# Tuning a nanobody against a MazG-like nucleotide pyrophosphohydrolase family protein

The target was a MazG-like nucleotide pyrophosphohydrolase family protein.

Target sequence: MSVRPPQFQDRHVSSGLNVLEYELMAERADALGRHGTKVEKALEQLRGRAEQGCSPAEREELLDLAADAVWAFFIQREICGLRDQRDIVRRYAIPKEVLARVGIVRRTGS

Starting nanobody, numbered sequentially along the chain: EVQLVESGGRLVRTGGSLRLSCAASGLTFSSVRMSWFRQAPGKEREVVADITSSGGRTWHADFVKGRFTISRDNAKNTVYLQMNSLKPEDTAVYYCARDLGGLPDALTHWGQGTQVTVSS

Predicted starting complex, target first:
């Protein structure tokens, strides 16, 4: 089976198979958008509490929450075939301190 | 239903300025990150700028940095693109969309776009 659909970024239209591909892409894109929003909100919370002078323990918790959101976002992007994480780090202004925690799962009370 | 209506595009000379507007309805505007993107004839779409849901942070592509500024007014459900120092290569149809994790929401709703033409 060597038939390969063209790689077209336009509307692609035509048959029922193309409609199914669009519906699957739309569901993935919507999920991706929700993950991006969670990162944005977590970073806003982290920055807002830092300006109010949060405790070191509270700061650690906010950093972990942001790192968890970023981790899930990176996974969802990879599922969607998006591999330029440096671009998204710049666009979402993800702090280096948060990135350093991404993928670290060890917490007390497992 | 979600509706996005872009406006403000017109013909201007090189070095000129324009302000584009995008009025949104049918969504909780203050909870979504918004993007501007553009498409010139025969070229792929490209993301120009985006802005967080609160308006607290922005990002601009390198090819427009220092010339374009995205902003939003959540009370009016509107996102803006201030375009200064326009160049002929800025000629394109400009669209706004929800940002979907680095992809504009091209699959659900696009406005009709607004044409910007920059003459030499």
């Amino acid at each position: 089976m060597s038939v390969r659909p063209p790689q077209f970024q336009d509307r692609h239209v035509s048959s029922g198979l193309n409609v199914l591909e669009y519906e699957l892409m739309a569901e993935r894109a919507d999920a991706l958008g929700r993950h991006g929003t969670k990162v944005e909100k977590a970073l806003e919370q982290l920055r807002g509490r830092a300006e109010q002078g949060c405790s070191p323990a509270e700061r650690e918790e906010l950093l972990d929450l942001a790192a968890d959101a970023v981790w899930a976002f990176f996974i969802q992007r990879e599922i969607c075939g998006l591999r330029d994480q440096r671009d998204i780090v710049r666009r979402y202004a993800i702090p280096k301190e948060v990135l350093a925690r991404v993928g670290i799962v060890r917490r007390t009370g497992s | 239903e979600v509706q996005l209506v872009e406006s403000g595009g017109r013909l201007v000379r090189t070095g000129g300025s324009l302000r584009l507007s995008c009025a949104a309805s049918g969504l909780t505007f203050s909870s979504v990150r918004m993007s501007w993107f553009r498409q010139a004839p025969g070229k792929e779409r490209e993301v120009v700028a985006d802005i967080t849901s609160s308006g607290g942070r922005t990002w601009h592509a390198d090819f427009v940095k220092g010339r374009f500024t995205i902003s939003r007014d959540n009370a009016k459900n509107t996102v803006y693109l201030q375009m200064n120092s326009l160049k002929p290569e800025d000629t394109a149809v400009y669209y706004c969309a929800r940002d979907l994790g680095g992809l504009p929401d091209a699959l659900t709703h696009w406005g009709q776009g607004t044409q910007v033409t920059v003459s030499s």

All structures and binding outcomes here were computed by a model, and none was measured.

## Round 1: Ser31→Leu

Ser31, in the binder's CDR1, only grazed target Thr37. Changing it to leucine was predicted to be tolerated, with no clear benefit, so the starting design remained the parent, the best design so far. The Leu31 backbone hydrogen-bonded to Thr37, and binder Arg33 gained contact with target Glu40, but these additions apparently counted for little.

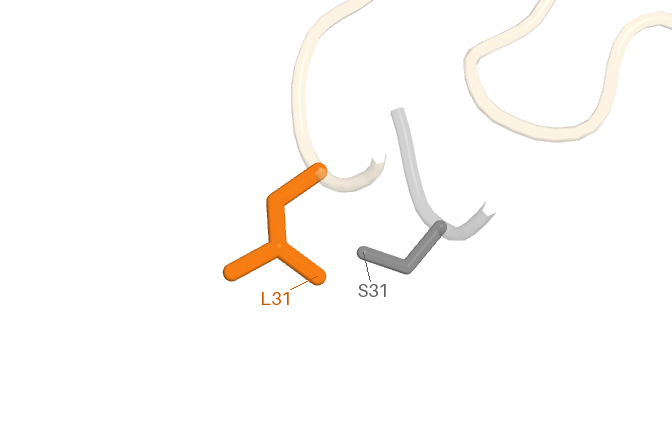
Ser31→Leu, with the old side chain gray and the new one orange; target residues, blue in close-ups, are too distant to appear here. These views use one predicted model apiece and draw its polar contacts as dashes; the text counts only contacts that most of the models share.

## Round 2: Leu100→Ile

Leu100 in CDR3 rested against target Ala29. With isoleucine there, the design was expected to bind about as well as the parent, and it was not kept. The pose shifted, but Ile100 still met Ala29, suggesting that either aliphatic shape could cover this small hydrophobic spot.

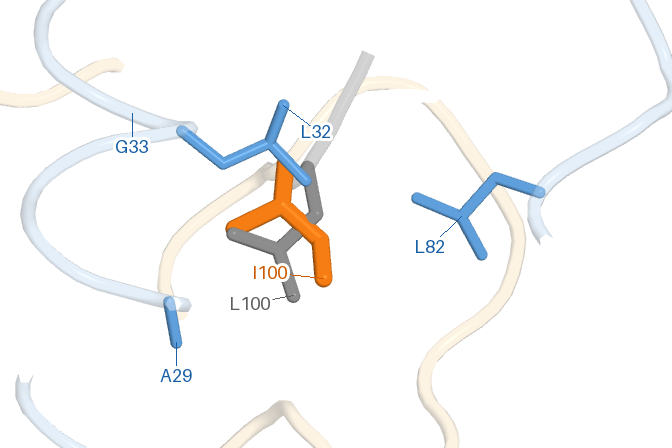
Leu100→Ile beside target Ala29, Leu32, Gly33 and Leu82, with the old binder laid onto the new pose.

## Round 3: Asp99→Met

Methionine replaced CDR3 Asp99, which formed a salt bridge with target Arg91. The result was a large predicted loss. The model could no longer place the binder with confidence, probably because a neutral, greasy side chain could not balance the arginine's charge.

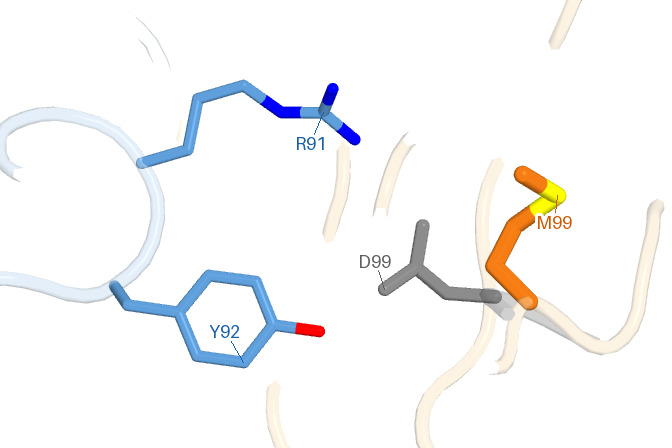
Asp99→Met near target Arg91 and Tyr92, overlaid on the parent's pose.

## Round 4: Trp59→Glu/Gly101→Ile

Trp59 in CDR2 lay against target Arg90 and Arg91, while the backbone of CDR3 Gly101 hydrogen-bonded to target Arg77. Together, the changes were predicted to be neutral, and the parent stayed.

In a shifted pose, Glu59 hardly reached either Arg90 or Arg91. Ile101 kept the backbone bond and added packing against target Asp87, Ile88, Arg91 and Tyr92. A gain at one position may have offset a loss at the other, but neither change was tried alone.

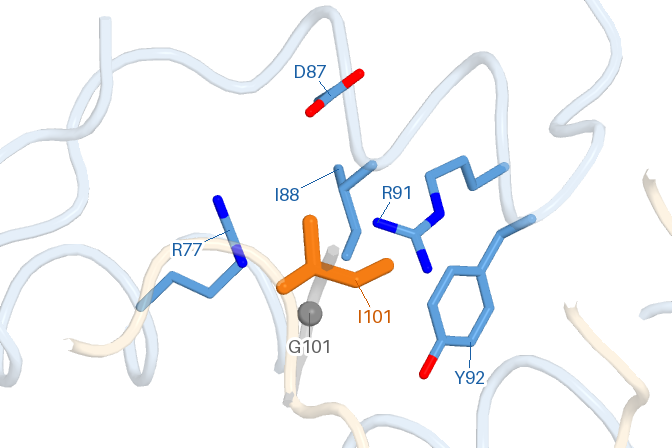
Gly101→Ile among target Arg77, Asp87, Ile88, Arg91 and Tyr92, with the old binder laid onto the new pose.

## Round 5: Arg33→Pro

Arg33 in CDR1 hydrogen-bonded to the backbone of target Arg91 and leaned on target Tyr92. Proline made the design far less likely to bind, by the model, and no reliable pose emerged. It could not donate that hydrogen bond and may also have distorted the binder's backbone.

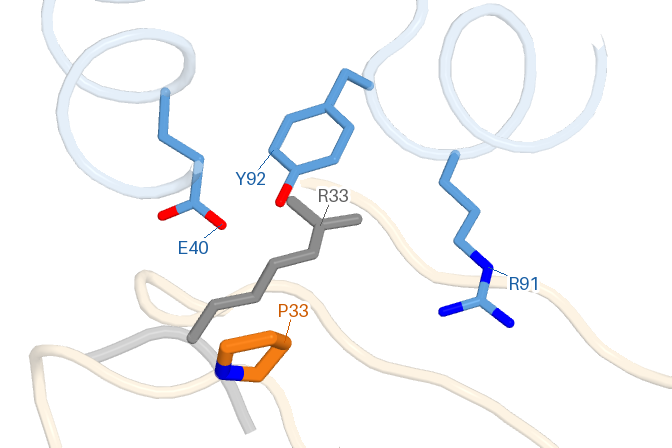
Arg33→Pro with target Glu40, Arg91 and Tyr92.

## Round 6: Thr52→Ser

Thr52 in CDR2 sat against target Glu40. Trimming it to serine gave a predicted gain, and this design became the parent. The pose shifted, leaving Ser52 in only light contact with target Glu40 and Glu44. These contacts did not explain the gain, though losing a methyl group may have let the loop settle more comfortably.

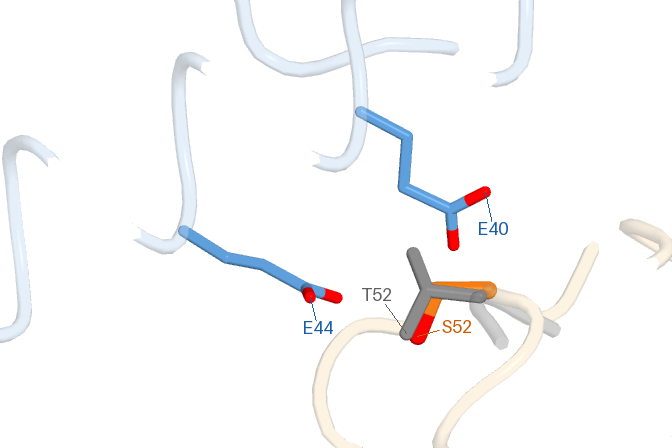
Thr52→Ser beside target Glu40 and Glu44.

## Round 7: Arg33→Trp

Tryptophan was next to replace binder Arg33, the partner of target Tyr92 and the Arg91 backbone. This variant was expected to be a much weaker binder, and it had no dependable pose. A rigid, bulky ring presumably could not reproduce arginine's reach and hydrogen bonding.

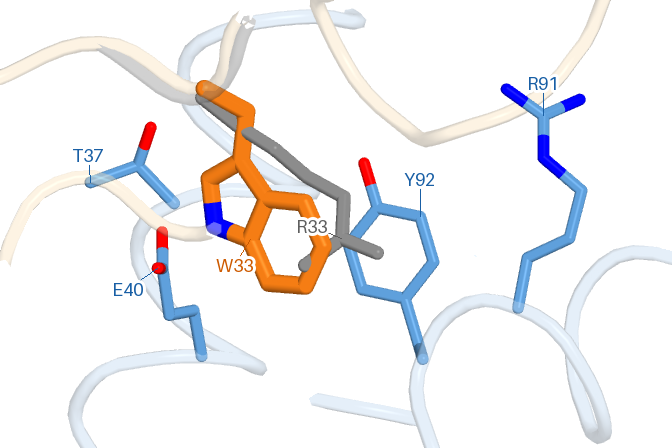
Arg33→Trp near target Thr37, Glu40, Arg91 and Tyr92, overlaid on the parent's pose.

## Round 8: Arg98→His

In this parent, CDR3 Arg98 formed a salt bridge with target Asp30. Histidine was predicted to be damaging and was dropped. It found no steady partner, and as the pose moved, binder Leu100 and Leu103 lost their respective contacts with target Ala29 and Leu82. The cost may have come from disturbed loop packing as much as from the missing bridge.

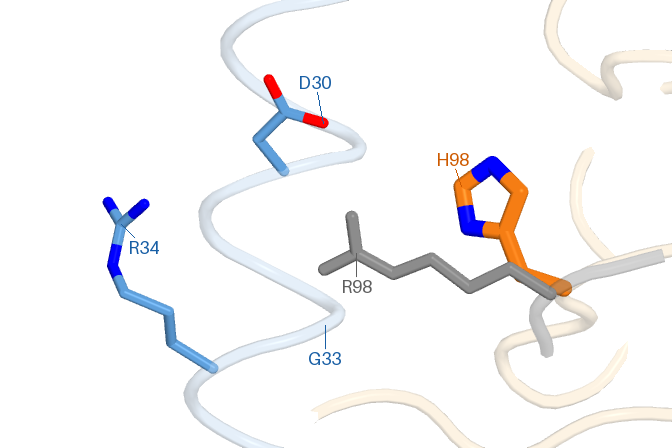
Arg98→His with target Asp30, Gly33 and Arg34.

## Round 9: Asp99→Thr

Binder Asp99 now had a hydrogen bond to target Tyr92 as well as its salt bridge to target Arg91. By the model, threonine left the design much less likely to bind, with no trustworthy placement. Since a small polar residue fared as poorly as methionine, the carboxylate itself seemed to matter.

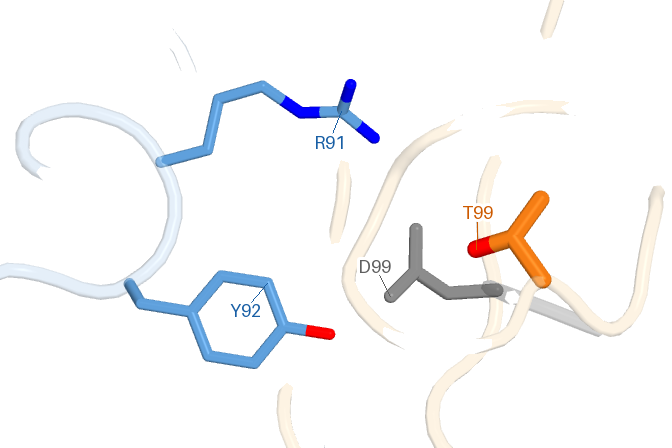
Asp99→Thr near target Arg91 and Tyr92, overlaid on the parent's pose.

## Round 10: Trp59→Asp

Binder Trp59 lay against target Arg91 in this parent. Changing it to aspartate brought a predicted loss.

Asp59 did form a salt bridge with target Arg90, but the pose shifted and brought binder Arg33 near the like-charged Arg91. Binder Val47 and Arg57 came away from target Arg91 and Arg47, respectively, and binder Asp99 lost its bond to target Tyr92. One new ion pair apparently could not repay all that.

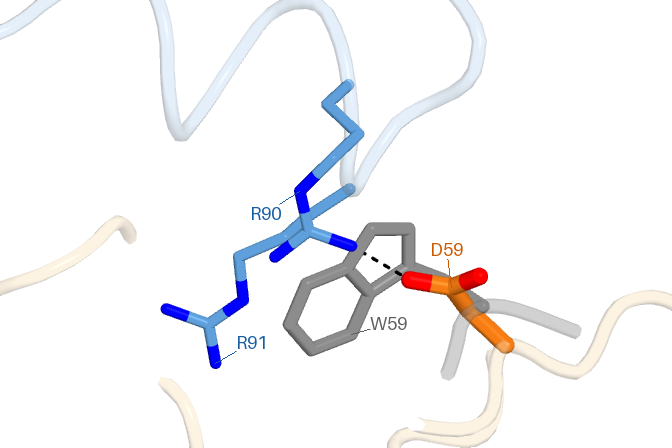
Trp59→Asp beside target Arg90 and Arg91.

## Round 11: Asp105→Gly/Leu107→Phe

In CDR3, Asp105 had no stable target contact, while Leu107 touched target Met25 and Ala29. The design with both changes was expected to be a stronger binder and became the parent.

The pose adjusted, and Phe107 spread over target Tyr22, Met25 and Ala26, while Gly105 still had no steady partner. An aromatic ring plausibly suited this hydrophobic helix face, but glycine might also have relaxed the loop, so the credit could not be divided.

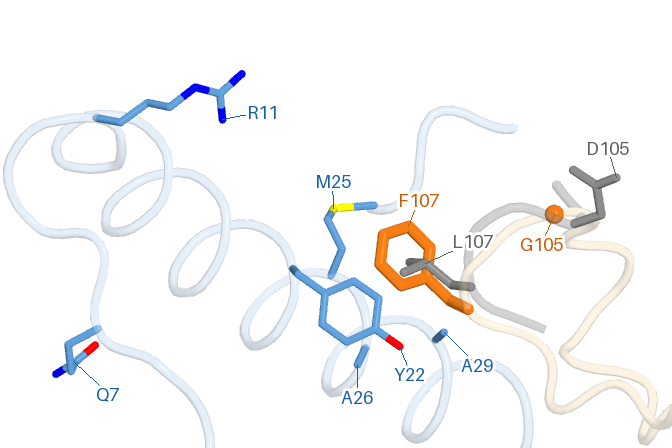
Asp105→Gly/Leu107→Phe with target residues including Tyr22, Met25, Ala26 and Ala29.

## Round 12: Gly102→Ile

Gly102 in CDR3 brushed target Arg77, Leu82, Ile88 and Arg91. Isoleucine was predicted to be severely damaging, and the model found no convincing pose. There may have been no room for a branched side chain, or the loop may have needed glycine's backbone freedom.

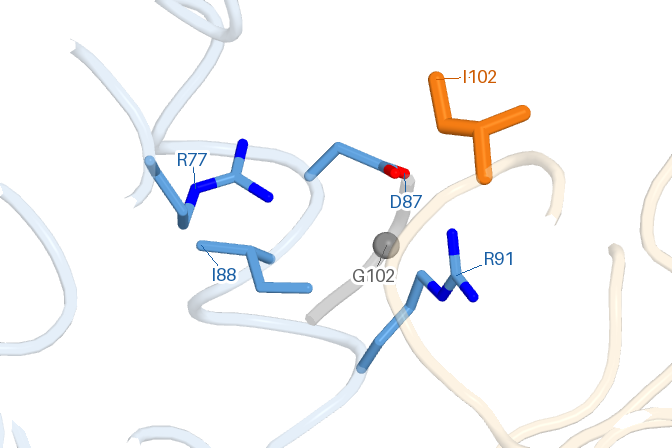
Gly102→Ile near target Arg77, Asp87, Ile88 and Arg91, overlaid on the parent's pose.

## Round 13: Arg33→Ile

By now binder Arg33 lay against target Glu40 and Tyr92, forming a salt bridge with Glu40 and a hydrogen bond to the target's Arg91 backbone. Isoleucine caused a large predicted loss. In a shifted pose it still touched Glu40 and Tyr92, and binder Ser52 also met Glu40. Both polar links were gone, however, suggesting that packing alone was insufficient here.

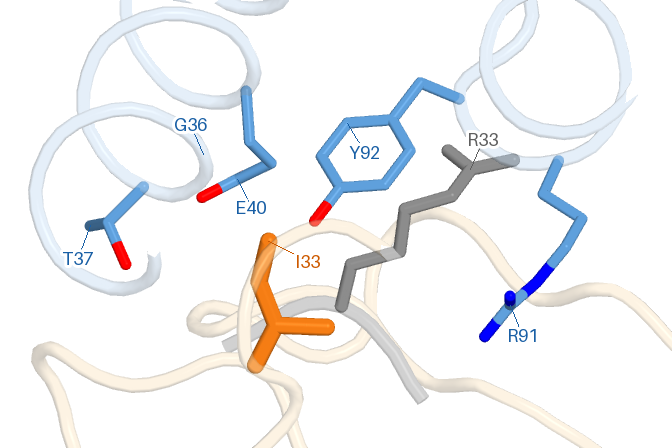
Arg33→Ile with target Gly36, Thr37, Glu40, Arg91 and Tyr92.

## Round 14: Arg98→Glu

Binder Arg98 only skimmed target Asp30 in the current parent. Reversing its charge was predicted to be tolerated, though the change was not carried forward. Glu98 made no lasting target contact. A positive charge therefore seemed dispensable, and histidine's earlier cost may have reflected its shape or the different parent.

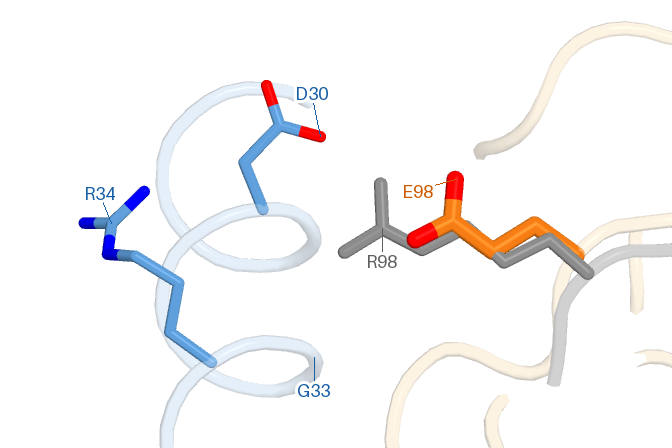
Arg98→Glu with target Asp30, Gly33 and Arg34.

## Round 15: Asp50→Arg

Asp50 in CDR2 supplied another salt bridge to target Arg91. With arginine in its place, the design was expected to be a far weaker binder and could not be placed reliably. The likely reason was that attraction to Arg91 had become repulsion, with extra bulk besides.

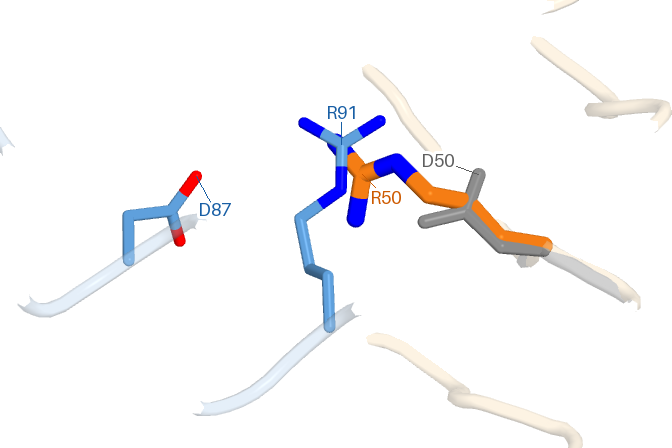
Asp50→Arg near target Asp87 and Arg91, overlaid on the parent's pose.

## Round 16: Arg33→His

This change put histidine where binder Arg33 engaged target Glu40, Tyr92 and the Arg91 backbone. It was predicted to be highly damaging, and no credible pose remained. Although histidine can form hydrogen bonds, it is shorter and mostly neutral, so it probably could not link the same partners.

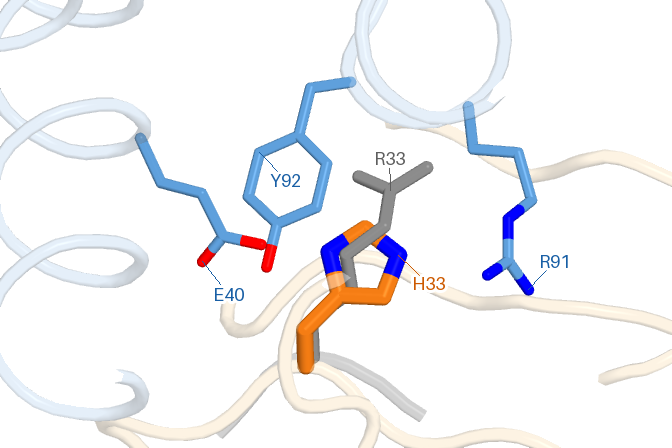
Arg33→His with target Glu40, Arg91 and Tyr92.

## Round 17: Arg57→Leu

Arg57 in CDR2 pressed against target Arg47, placing two positive charges close together. Leucine made the design more likely to bind, by the model, and gave a new parent.

Leu57 nestled against target Glu40, Glu44 and Arg47. Binder Ser52 gained packing with Glu40 and a hydrogen bond to Glu44, while binder Arg33 lost its packing with Glu40 but kept the salt bridge. Leucine probably relieved the repulsion while covering the aliphatic stems of these charged side chains.

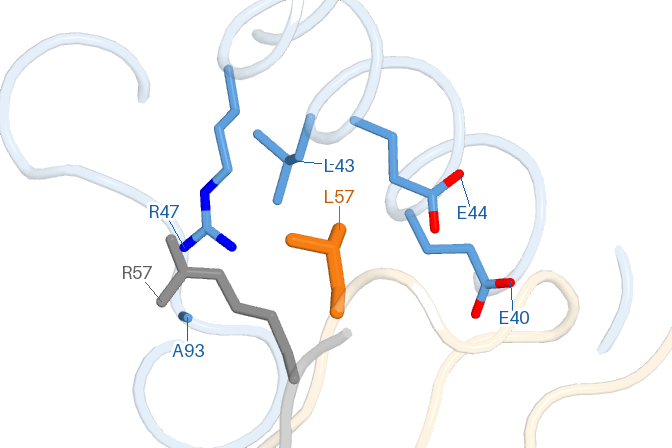
Arg57→Leu among target Glu40, Leu43, Glu44, Arg47 and Ala93.

## Round 18: Trp59→Gln

Binder Trp59 rested on target Arg90 and Arg91. Glutamine produced a large predicted loss, so the parent stood.

Gln59 touched both arginines and hydrogen-bonded to their backbones. The pose shifted, giving binder Ser31, Arg33 and Leu57 new contacts with target Thr37, Glu40 and Tyr92, respectively. However, binder Ser52 lost its hold on target Glu40 and Glu44, and Leu57 left target Arg47. The broad indole may have set the binder's orientation in a way that smaller polar groups could not.

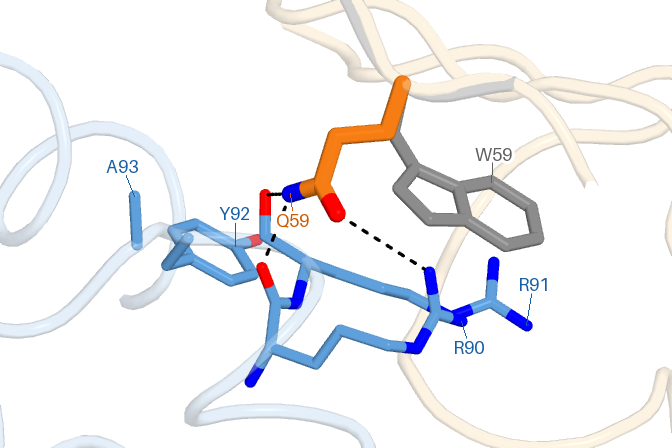
Trp59→Gln near target Arg90, Arg91, Tyr92 and Ala93, with the old binder laid onto the new pose.

## The final design

The best design came from round 17 and carried Thr52→Ser/Arg57→Leu/Asp105→Gly/Leu107→Phe. It was expected to be a much stronger binder than the start, with moderate confidence in its predicted interface.

Final sequence: EVQLVESGGRLVRTGGSLRLSCAASGLTFSSVRMSWFRQAPGKEREVVADISSSGGLTWHADFVKGRFTISRDNAKNTVYLQMNSLKPEDTAVYYCARDLGGLPGAFTHWGQGTQVTVSS

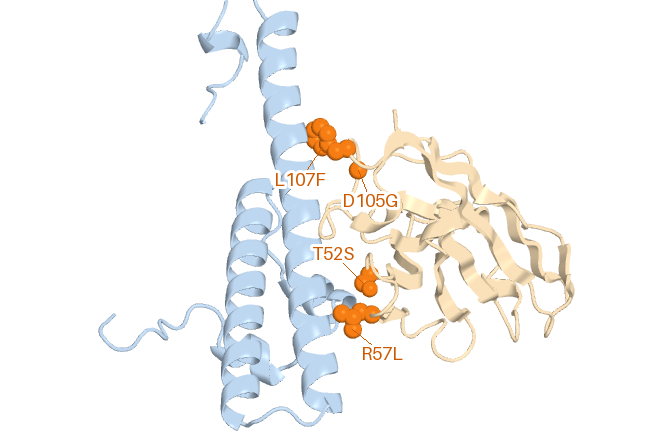
The whole final complex, with the target pale blue, the binder pale orange and the side chains that differ from the start as orange spheres.

## What the predictions favored

The predictions favored surrounding target Arg91 with carboxylates at binder positions 50 and 99, alongside packing from Val47 and Trp59. They also favored arginine at binder position 33, linking target Glu40, Tyr92 and the Arg91 backbone. Every replacement tried at 33, 50 or 99 was a large predicted loss.

Along the target helix bearing Glu40, Glu44 and Arg47, the model preferred a small serine at binder position 52 and an uncharged leucine at 57, with Ser53 and Ser54 supplying hydrogen bonds. Over the hydrophobic face from target Tyr22 to Ala29, it preferred binder Phe107, tested only together with Gly105.

The predictions argued against positive binder side chains at 50 and 57, where they faced target arginines, and against bulk at 102. They also disfavored histidine at 98 and trading Trp59 alone for a smaller polar residue, even one that made a new salt bridge or hydrogen bond.